# Reviewing minibinder swaps against a bacterial GAF sensor protein

The binder covered a surface near the start of a bacterial GAF sensor protein's chain: one side of a helix, flanked by loops carrying acidic side chains. All structures and outcomes here were computed, with predicted complexes judged at the interface, and none was measured.

Target: MAEDLYIDNGSKEEKYRALLPQIKSLVSGEDDLIANLANVSAALKETFRFFWVGFYLAKGDELVLGPFQGPIACTRIRKGRGVCGTAWERKETLVVPDVDAFPGHIACSSLSRSEIVVPLKREDTVWGVLDIDSERTDSFDETDARFLEEIGFLL

Starting 90-residue minibinder: NKNRPRKLLTDAELRRKVLAIVRAIRAKQYELAAALAQDFVDNVEFTPATAGHHVLFRRVVQLYDRRQAGTISPEKHERLVNRGADVALQ

A model of the two together, with the target as the first chain:
């Protein structure tokens, strides 16, 4: 059963600023992690029309596919491998303008050209990553990193 | 009733409606809080300023309905609805 989401028609920053309070509202009324990850994935997809947006959850030395929106995806990614595994290992957001130039890139889809991965942290522990792919190079910048880190903090 | 025009609120009107709902929640007047939240959702225009409140207050109504149906414990209902009240004040 779908619910309404307000989408600002302005700049990337304006879209994030309108979206963030709505995500805060969504997660405040629900304490199930999977439900919240599913809704955040849907909200980001609806707002920005990302090619792929979703979560991977840390289980042992692997990231395992969680809720997402977009085409089918890799189900497991080792720590330190690809953009997601590297973001997990380094505990830092990676903004990748061109995935073909990223050493050790794991190509789950040939259509992906740029990517941003945000580690999800509880204190000094990464419990998962938020991963977003675009079919265009240079789709992500520091505005995405800043707001997506803020969204990750709510989870 | 979805065909009825919704009201554009001034900032002061919005704050007054939000505070009324929050006060009802804090006072544990959950039936009143749900009624006020439903009135907001039905009658207040969906705008950039109210979009977050629409989500919050739909949850206030939904959580109360679940409590009345016995599909959420009273303790969990109170925790989540008060968390929503905290968010509404930000």
């Amino acid at each position: 059963m779908a619910e309404d989401l307000y989408i600002d028609n302005g700049s990337k920053e304006e879209k994030y600023r309108a979206l963030l309070p709505q995500i805060k509202s969504l997660v405040s009324g629900e304490d199930d992690l999977i439900a919240n990850l599913a809704n955040v994935s849907a909200a980001l997809k609806e707002t920005f029309r990302f090619f792929w947006v979703g979560f991977y959850l840390a289980k042992g030395d692997e990231l395992v596919l969680g809720p997402f929106q977009g085409p089918i995806a890799c189900t497991r990614i080792r720590k330190g491998r690809g953009v997601c595994g590297t973001a997990w290992e380094r505990k830092e957001t990676l903004v990748v303008p061109d995935v073909d130039a990223f050493p050790g890139h794991i190509a789950c889809s040939s259509l992906s050209r740029s990517e941003i991965v945000v580690p999800l942290k509880r204190e000094d522990t990464v419990w998962g990553v938020l991963d977003i792919d675009s079919e265009r190079t240079d789709s992500f910048d520091e505005t995405d990193a800043r707001f997506l880190e803020e969204i990750g903090f709510l989870l | 009733n979805k065909n009825r025009p919704r009201k554009l609120l001034t900032d002061a009107e919005l704050r007054r409606k939000v505070l009324a709902i929050v006060r009802a929640i804090r006072a544990k007047q959950y039936e009143l809080a749900a009624a006020l939240a439903q009135d907001f959702v039905d009658n207040v225009e969906f705008t950039p300023a109210t979009a977050g409140h629409h989500v919050l207050f739909r949850r206030v109504v939904q959580l109360y309905d679940r409590r009345q149906a016995g599909t959420i414990s009273p303790e969990k209902h109170e925790r989540l609805v008060n968390r929503g009240a905290d968010v509404a004040l930000q």

Initially, the binder's Phe46 and Pro48 lay against target Tyr6. Its third helix ran across target Gln22, Ser25 and Leu26 and reached Glu3, while its fourth met Lys24, Ser28, Gly29 and Asp31. Each mutant was built on and compared with the baseline, the best design up to that point.

## R16E and F46M

This pair was expected to help greatly and became the baseline. Binder position 16, in the first helix, had no lasting target contact as either residue. In the loop, Phe46 had rested on target Asp4, Leu5 and Tyr6, whereas Met46 touched only Tyr6. Flexible methionine may have fitted more easily than a rigid ring, but neither swap could be credited alone.

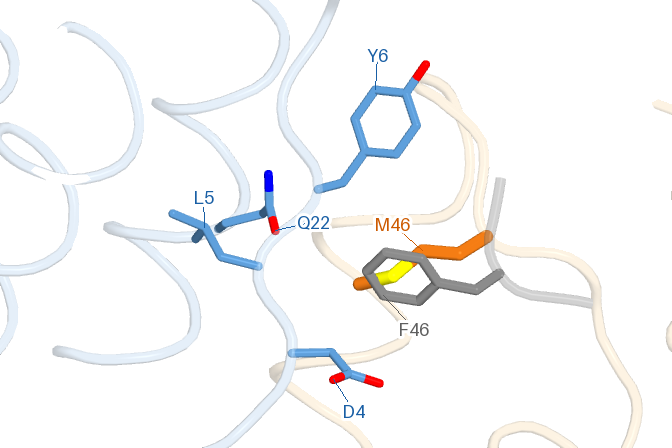
F46M beside target Asp4, Leu5, Tyr6 and Gln22, with the old side chain gray, the new one orange and target residues blue. The close-ups each come from a single predicted structure, whose polar contacts are dashed; only those that persist from model to model count as bonds in the text.

## R83Y and V87A

Together, these fourth-helix swaps were expected to hurt badly. Arg83 had hydrogen-bonded to the backbone of target Val27 and Ser28 and formed a salt bridge with Asp31, while Val87 lay against target Lys24 and Ser28. The mutant could not be placed reliably on the target. Losing the charge, the nonpolar bulk or both may have been responsible.

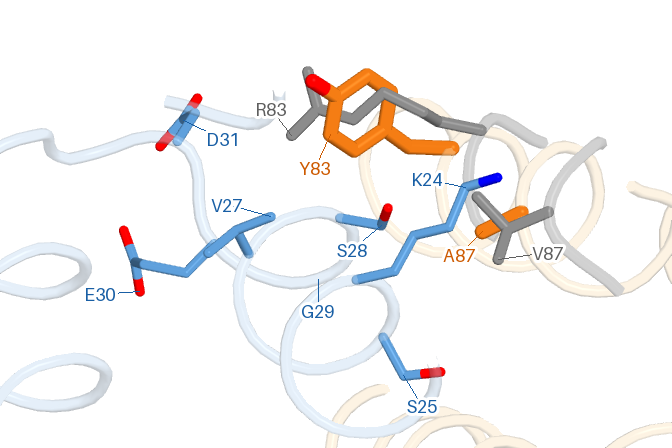
R83Y and V87A near target Lys24, Val27, Ser28 and Asp31.

## K76E

Reversing this fourth-helix charge was expected to make little difference, and the baseline stayed. Lys76 had touched target Asp31, while Glu76 made no persistent contact, suggesting that the lysine contributed little.

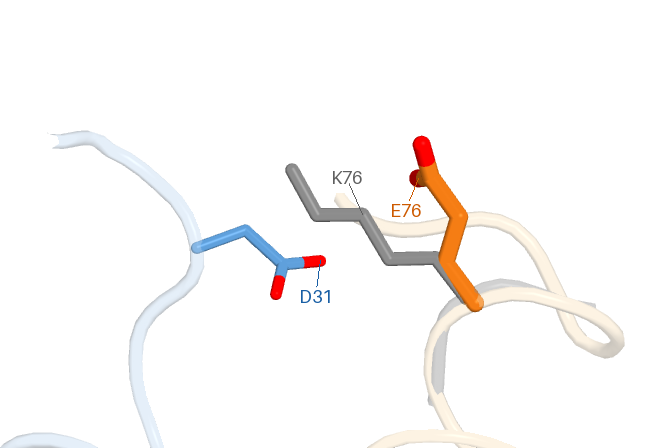
K76E near target Asp31.

## L56R and R58S

These third-helix swaps were expected to hurt severely. Leu56 had leaned on target Ser25, and Arg58 had formed a salt bridge with target Glu3. Serine was too short and uncharged to replace that bridge, but with no dependable binding arrangement predicted, the blame could not be divided.

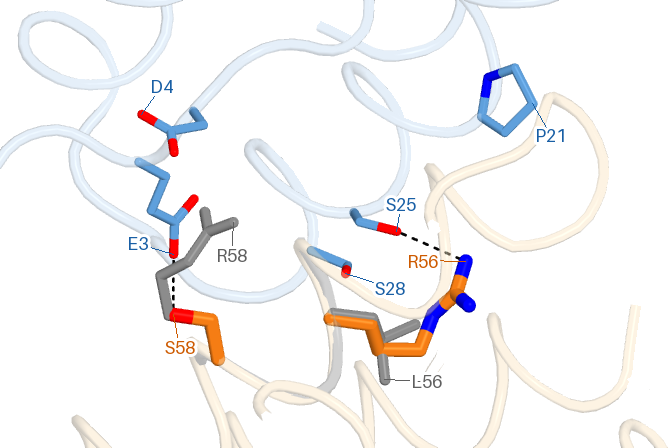
R58S and L56R with target Glu3, Asp4, Pro21, Ser25 and Ser28.

## G52V, L56Y and R79K

The triple mutant was expected to hurt. In the third helix, Val52 kept glycine's backbone hydrogen bond to target Ser25 and reached Pro21, but Tyr56 only grazed Ser25. In the fourth, Lys79 lost arginine's salt bridge to target Asp31, despite keeping the charge. Binder Arg59 gained contact with target Gly29, while binder Gln62 lost its hydrogen bond to Glu3. The polar losses may have outweighed the new packing.

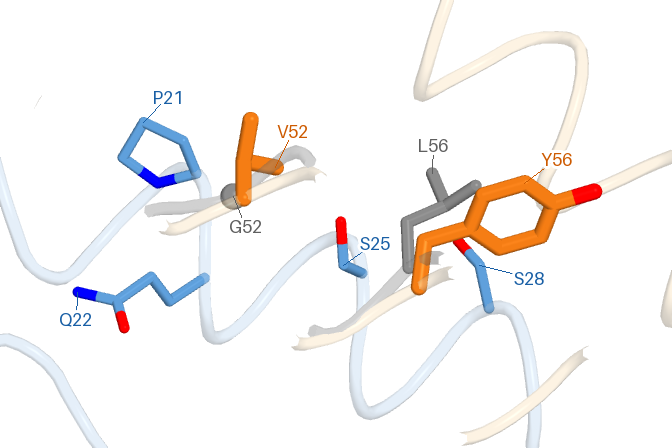
G52V and L56Y with target Pro21, Gln22, Ser25 and Ser28.

## R58Y

On its own, R58Y was expected to hurt. Tyrosine spread over target Met1, Ala2 and Glu3 and hydrogen-bonded to the Met1 backbone, but gave up the Glu3 salt bridge. Hydrogen bonds from binder Gln62 to target Glu3 and from binder Arg83 to the target's Val27 backbone also disappeared. Wider contact apparently did not replace charge pairing.

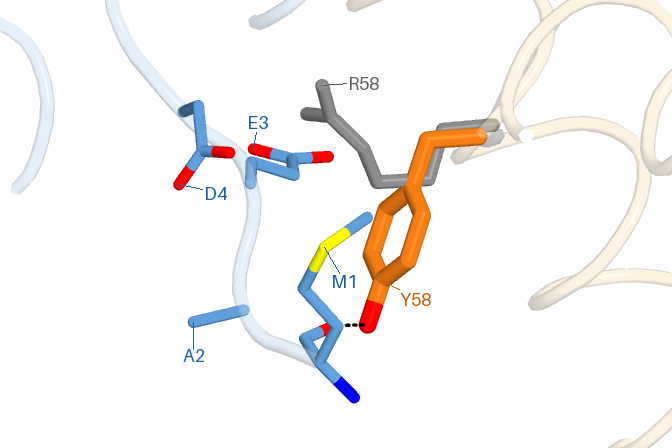
R58Y beside target Met1, Ala2, Glu3 and Asp4.

## R58M

Methionine here was also expected to hurt. It lay against target Glu3 as arginine had, but without the salt bridge, and binder Arg83 again lost its bond to target Val27. Since methionine approximates arginine's length without its charge, the result pointed to the charge as the useful feature.

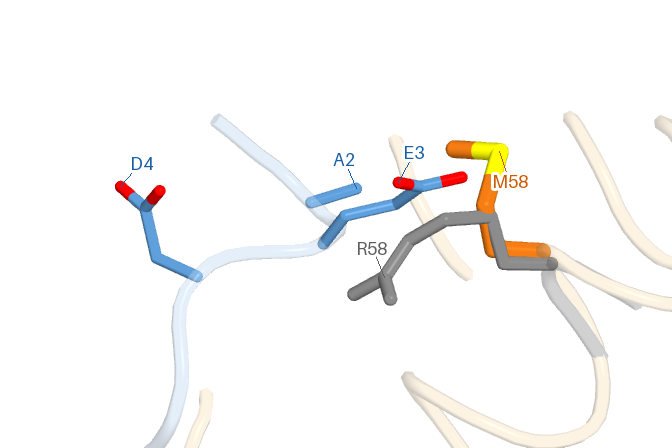
R58M beside target Ala2, Glu3 and Asp4.

## M46Y

This loop swap was expected to hurt substantially. Tyr46 touched target Tyr6 just as methionine had, yet binder Arg58 lost both its packing and its salt bridge with target Glu3, and binder Arg83 lost its bond to Val27. The rigid ring may have shifted how the binder sat.

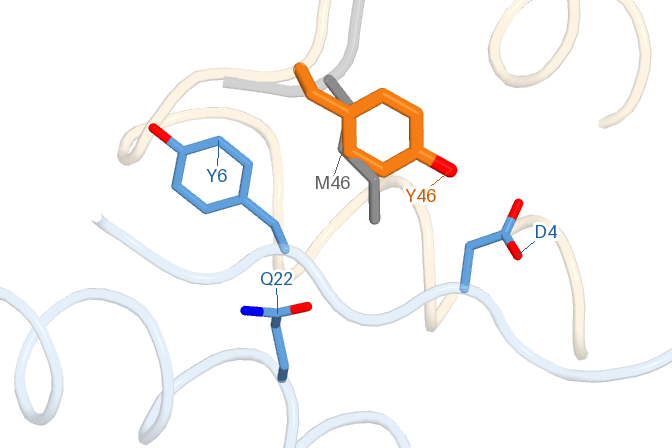
M46Y with target Asp4, Tyr6 and Gln22.

## A51V, R59F and R83K

The combination was expected to hurt heavily. Binder Ala51 had nestled against target Tyr6 and Gln22, Arg59 had paired with target Glu3, and Arg83 had held the target's Val27, Ser28 and Asp31. No trustworthy complex emerged. Crowding at 51, lost charge at 59 and lysine's more limited hydrogen bonding at 83 were all plausible causes.

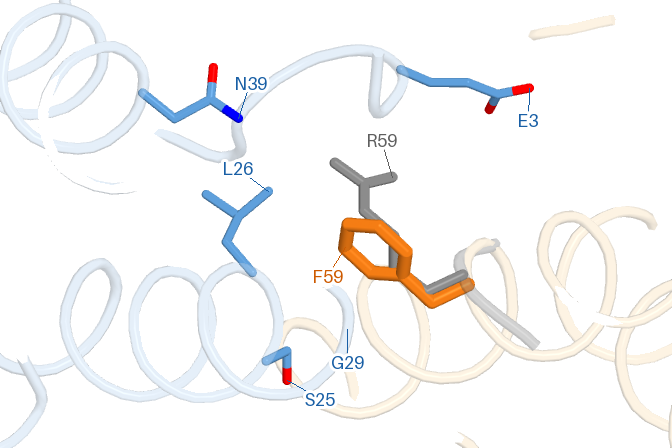
R59F with target Glu3, Ser25, Leu26, Gly29 and Asn39.

## H54V

This third-helix swap was expected to help a great deal, and the mutant became the baseline. Neither histidine nor valine kept any regular contact with the target, so the contacts did not explain the gain. Better packing within the binder was one possibility.

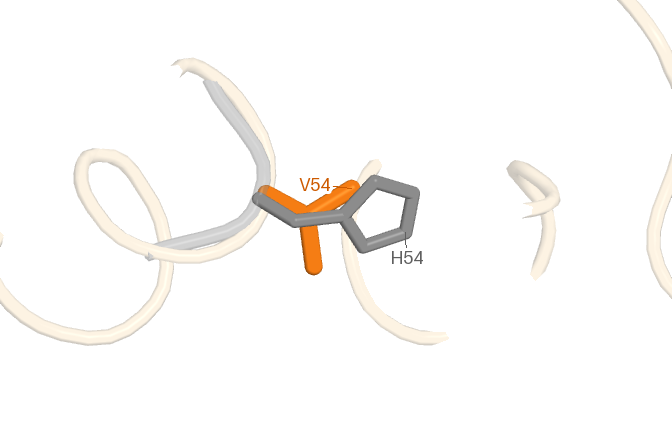
H54V, with no target residue close enough to be drawn.

## V55H

Histidine one position along was expected to hurt sharply. Val55 had sat against target Gln22, Ser25 and Leu26. His55 added a hydrogen bond to Gln22 and kept Leu26 but left Ser25. Binder Lys76 gained a salt bridge to target Asp31 and Gln90 a hydrogen bond to Lys24, while Gln62 lost its bond to Glu3. The new polar contacts seemingly could not make up for a compact nonpolar fit.

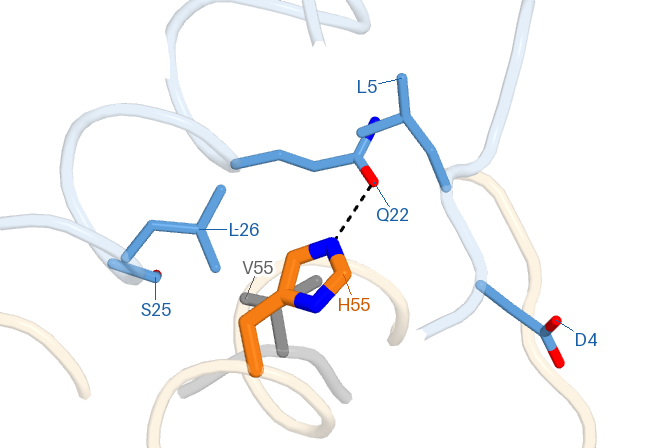
V55H with target Asp4, Leu5, Gln22, Ser25 and Leu26.

## A51I and L56Y

Enlarging both third-helix residues was expected to hurt considerably. Ala51 had met target Tyr6 and Gln22, and Leu56 had met Ser25, but the mutant's placement was too uncertain to assign contacts. As with A51V, a branched side chain may have crowded position 51, though neither was tested alone.

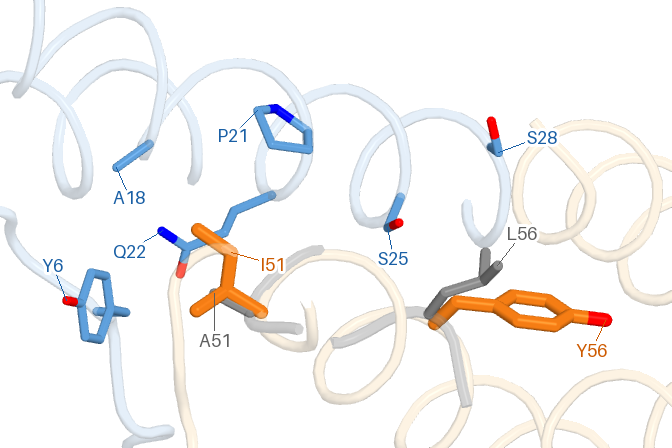
A51I and L56Y near target Tyr6, Pro21, Gln22 and Ser25.

## M46F and L56T

This mutant was expected to hurt by a wide margin. Phe46 recovered contact with target Asp4 and Leu5 alongside Tyr6, and Thr56 replaced leucine's packing on target Ser25 with a hydrogen bond. Those contacts did not account for the drop. It fitted the earlier signs against a ring at 46, although threonine's poor helix-forming tendency could also have contributed.

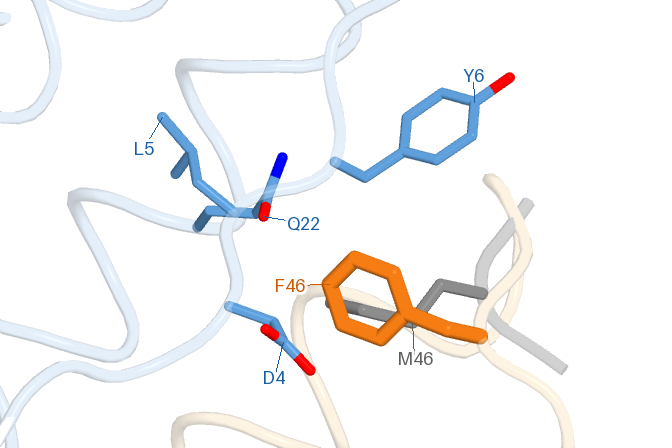
M46F with target Asp4, Leu5, Tyr6 and Gln22.

## P48A, K76E and G84L

These three swaps were expected to help and were carried into the baseline. In the loop, Ala48 only brushed target Tyr6 and Asp8, where proline had rested on Tyr6. Glu76 sat near the like-charged target Asp31. In the fourth helix, Leu84 covered target Ser28 and Gly29, where glycine had scarcely reached Ser28, and binder Gln90 gained a hydrogen bond to target Lys24. Leucine filling a gap and steadying the helix was a plausible explanation, but it was not isolated.

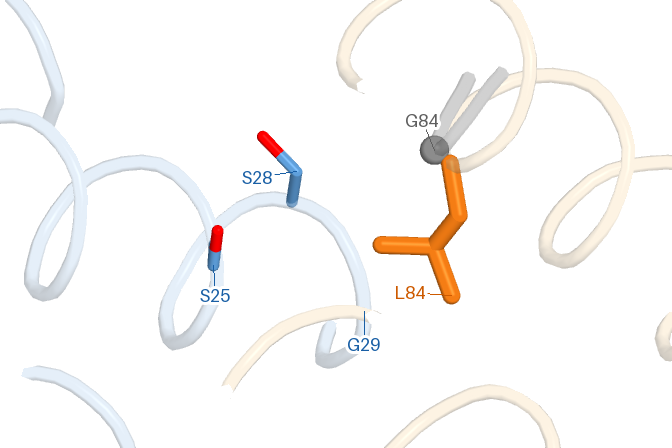
G84L with target Ser25, Ser28 and Gly29.

## L80N

Asparagine at this fourth-helix position was expected to hurt. Leu80 had only skimmed target Ser28, Gly29 and Asp31, while Asn80 hydrogen-bonded to Asp31. An exposed hydrogen bond competes with water, and this one may not have repaid the loss of leucine's helix-favoring, nonpolar side chain.

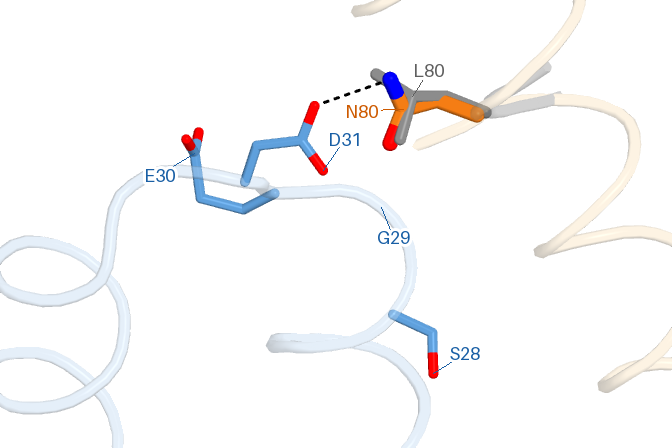
L80N with target Ser28, Gly29, Glu30 and Asp31.

## L56N

This swap was expected neither to help nor to hurt, so the baseline stood. Asn56 made only glancing contact with target Ser25, where leucine had packed, and binder Glu76 no longer sat close to target Asp31. Leucine therefore seemed dispensable, which cautioned against blaming earlier setbacks simply on its removal.

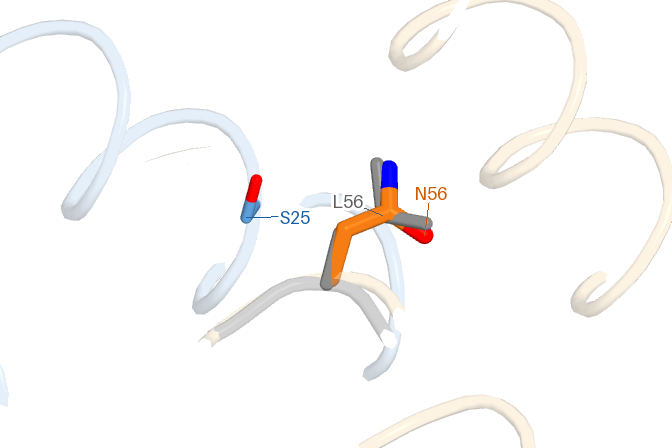
L56N beside target Ser25.

## A48P, A51S and L56K

Taken together, these swaps were expected to hurt markedly. Pro48 again rested on target Tyr6, Ser51 kept alanine's contacts with Tyr6 and Gln22, and Lys56 still lay on target Ser25. Binder Met46 lost contact with target Asp4. So small a change in contacts left the result largely unexplained, although a hydroxyl in the close quarters of position 51 could have been costly.

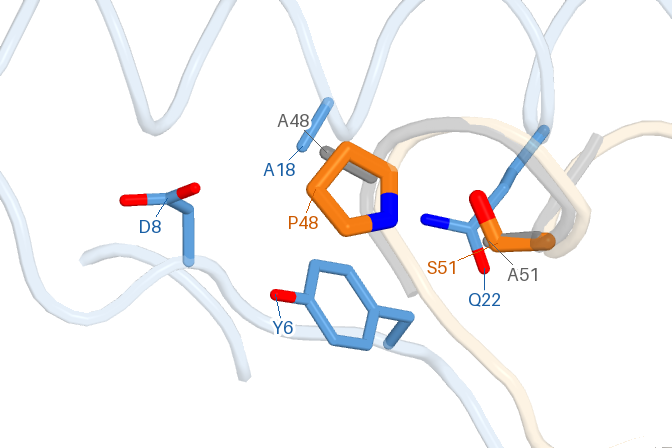
A51S and A48P with target Tyr6, Asp8, Ala18 and Gln22.

## What the predictions favored on this target

The best design carried R16E, F46M, P48A, H54V, K76E and G84L. It was expected to be far better than the start, and its interface was predicted with confidence.

Best design: NKNRPRKLLTDAELREKVLAIVRAIRAKQYELAAALAQDFVDNVEMTAATAGHVVLFRRVVQLYDRRQAGTISPEEHERLVNRLADVALQ

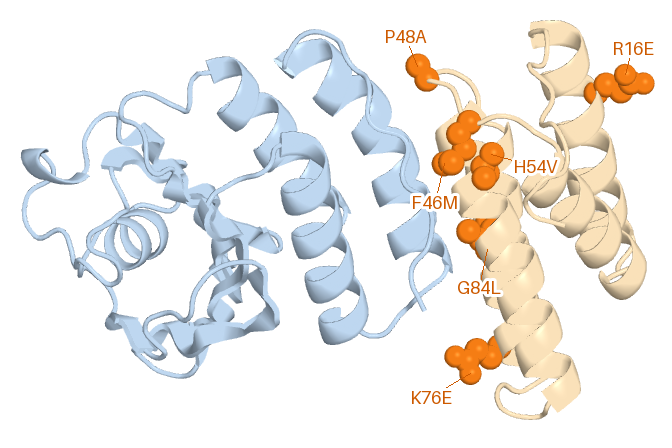
The whole final complex, with the target pale blue, the binder pale orange and side chains that differ from the start as orange spheres.

The predictions favored positive charge facing both acidic ends of the site. Binder Arg58 and Arg59 paired with target Glu3, supported by Gln62, while Arg79 and Arg83 paired with target Asp31, and Arg83 also bonded to the Ser28 backbone. Only at 58 was an arginine's value shown by single swaps.

Between those ends, the models preferred compact residues: binder Ala51 against target Tyr6 and Gln22, Gly52 bonding through its backbone to Ser25, and nonpolar Val55 over Gln22, Ser25 and Leu26. Around them, flexible Met46 met target Asp4 and Tyr6, Leu84 covered Ser28 and Gly29, and Val87 and Gln90 met Lys24. Val54 was strongly favored without a direct contact, while 56 tolerated asparagine and 76 either charge.

The predictions argued against aromatic rings at 46, neutral residues at 58 and, less conclusively, anything larger than alanine at 51. They also disfavored trading the nonpolar side chains at 55 and 80 for a hydrogen bond.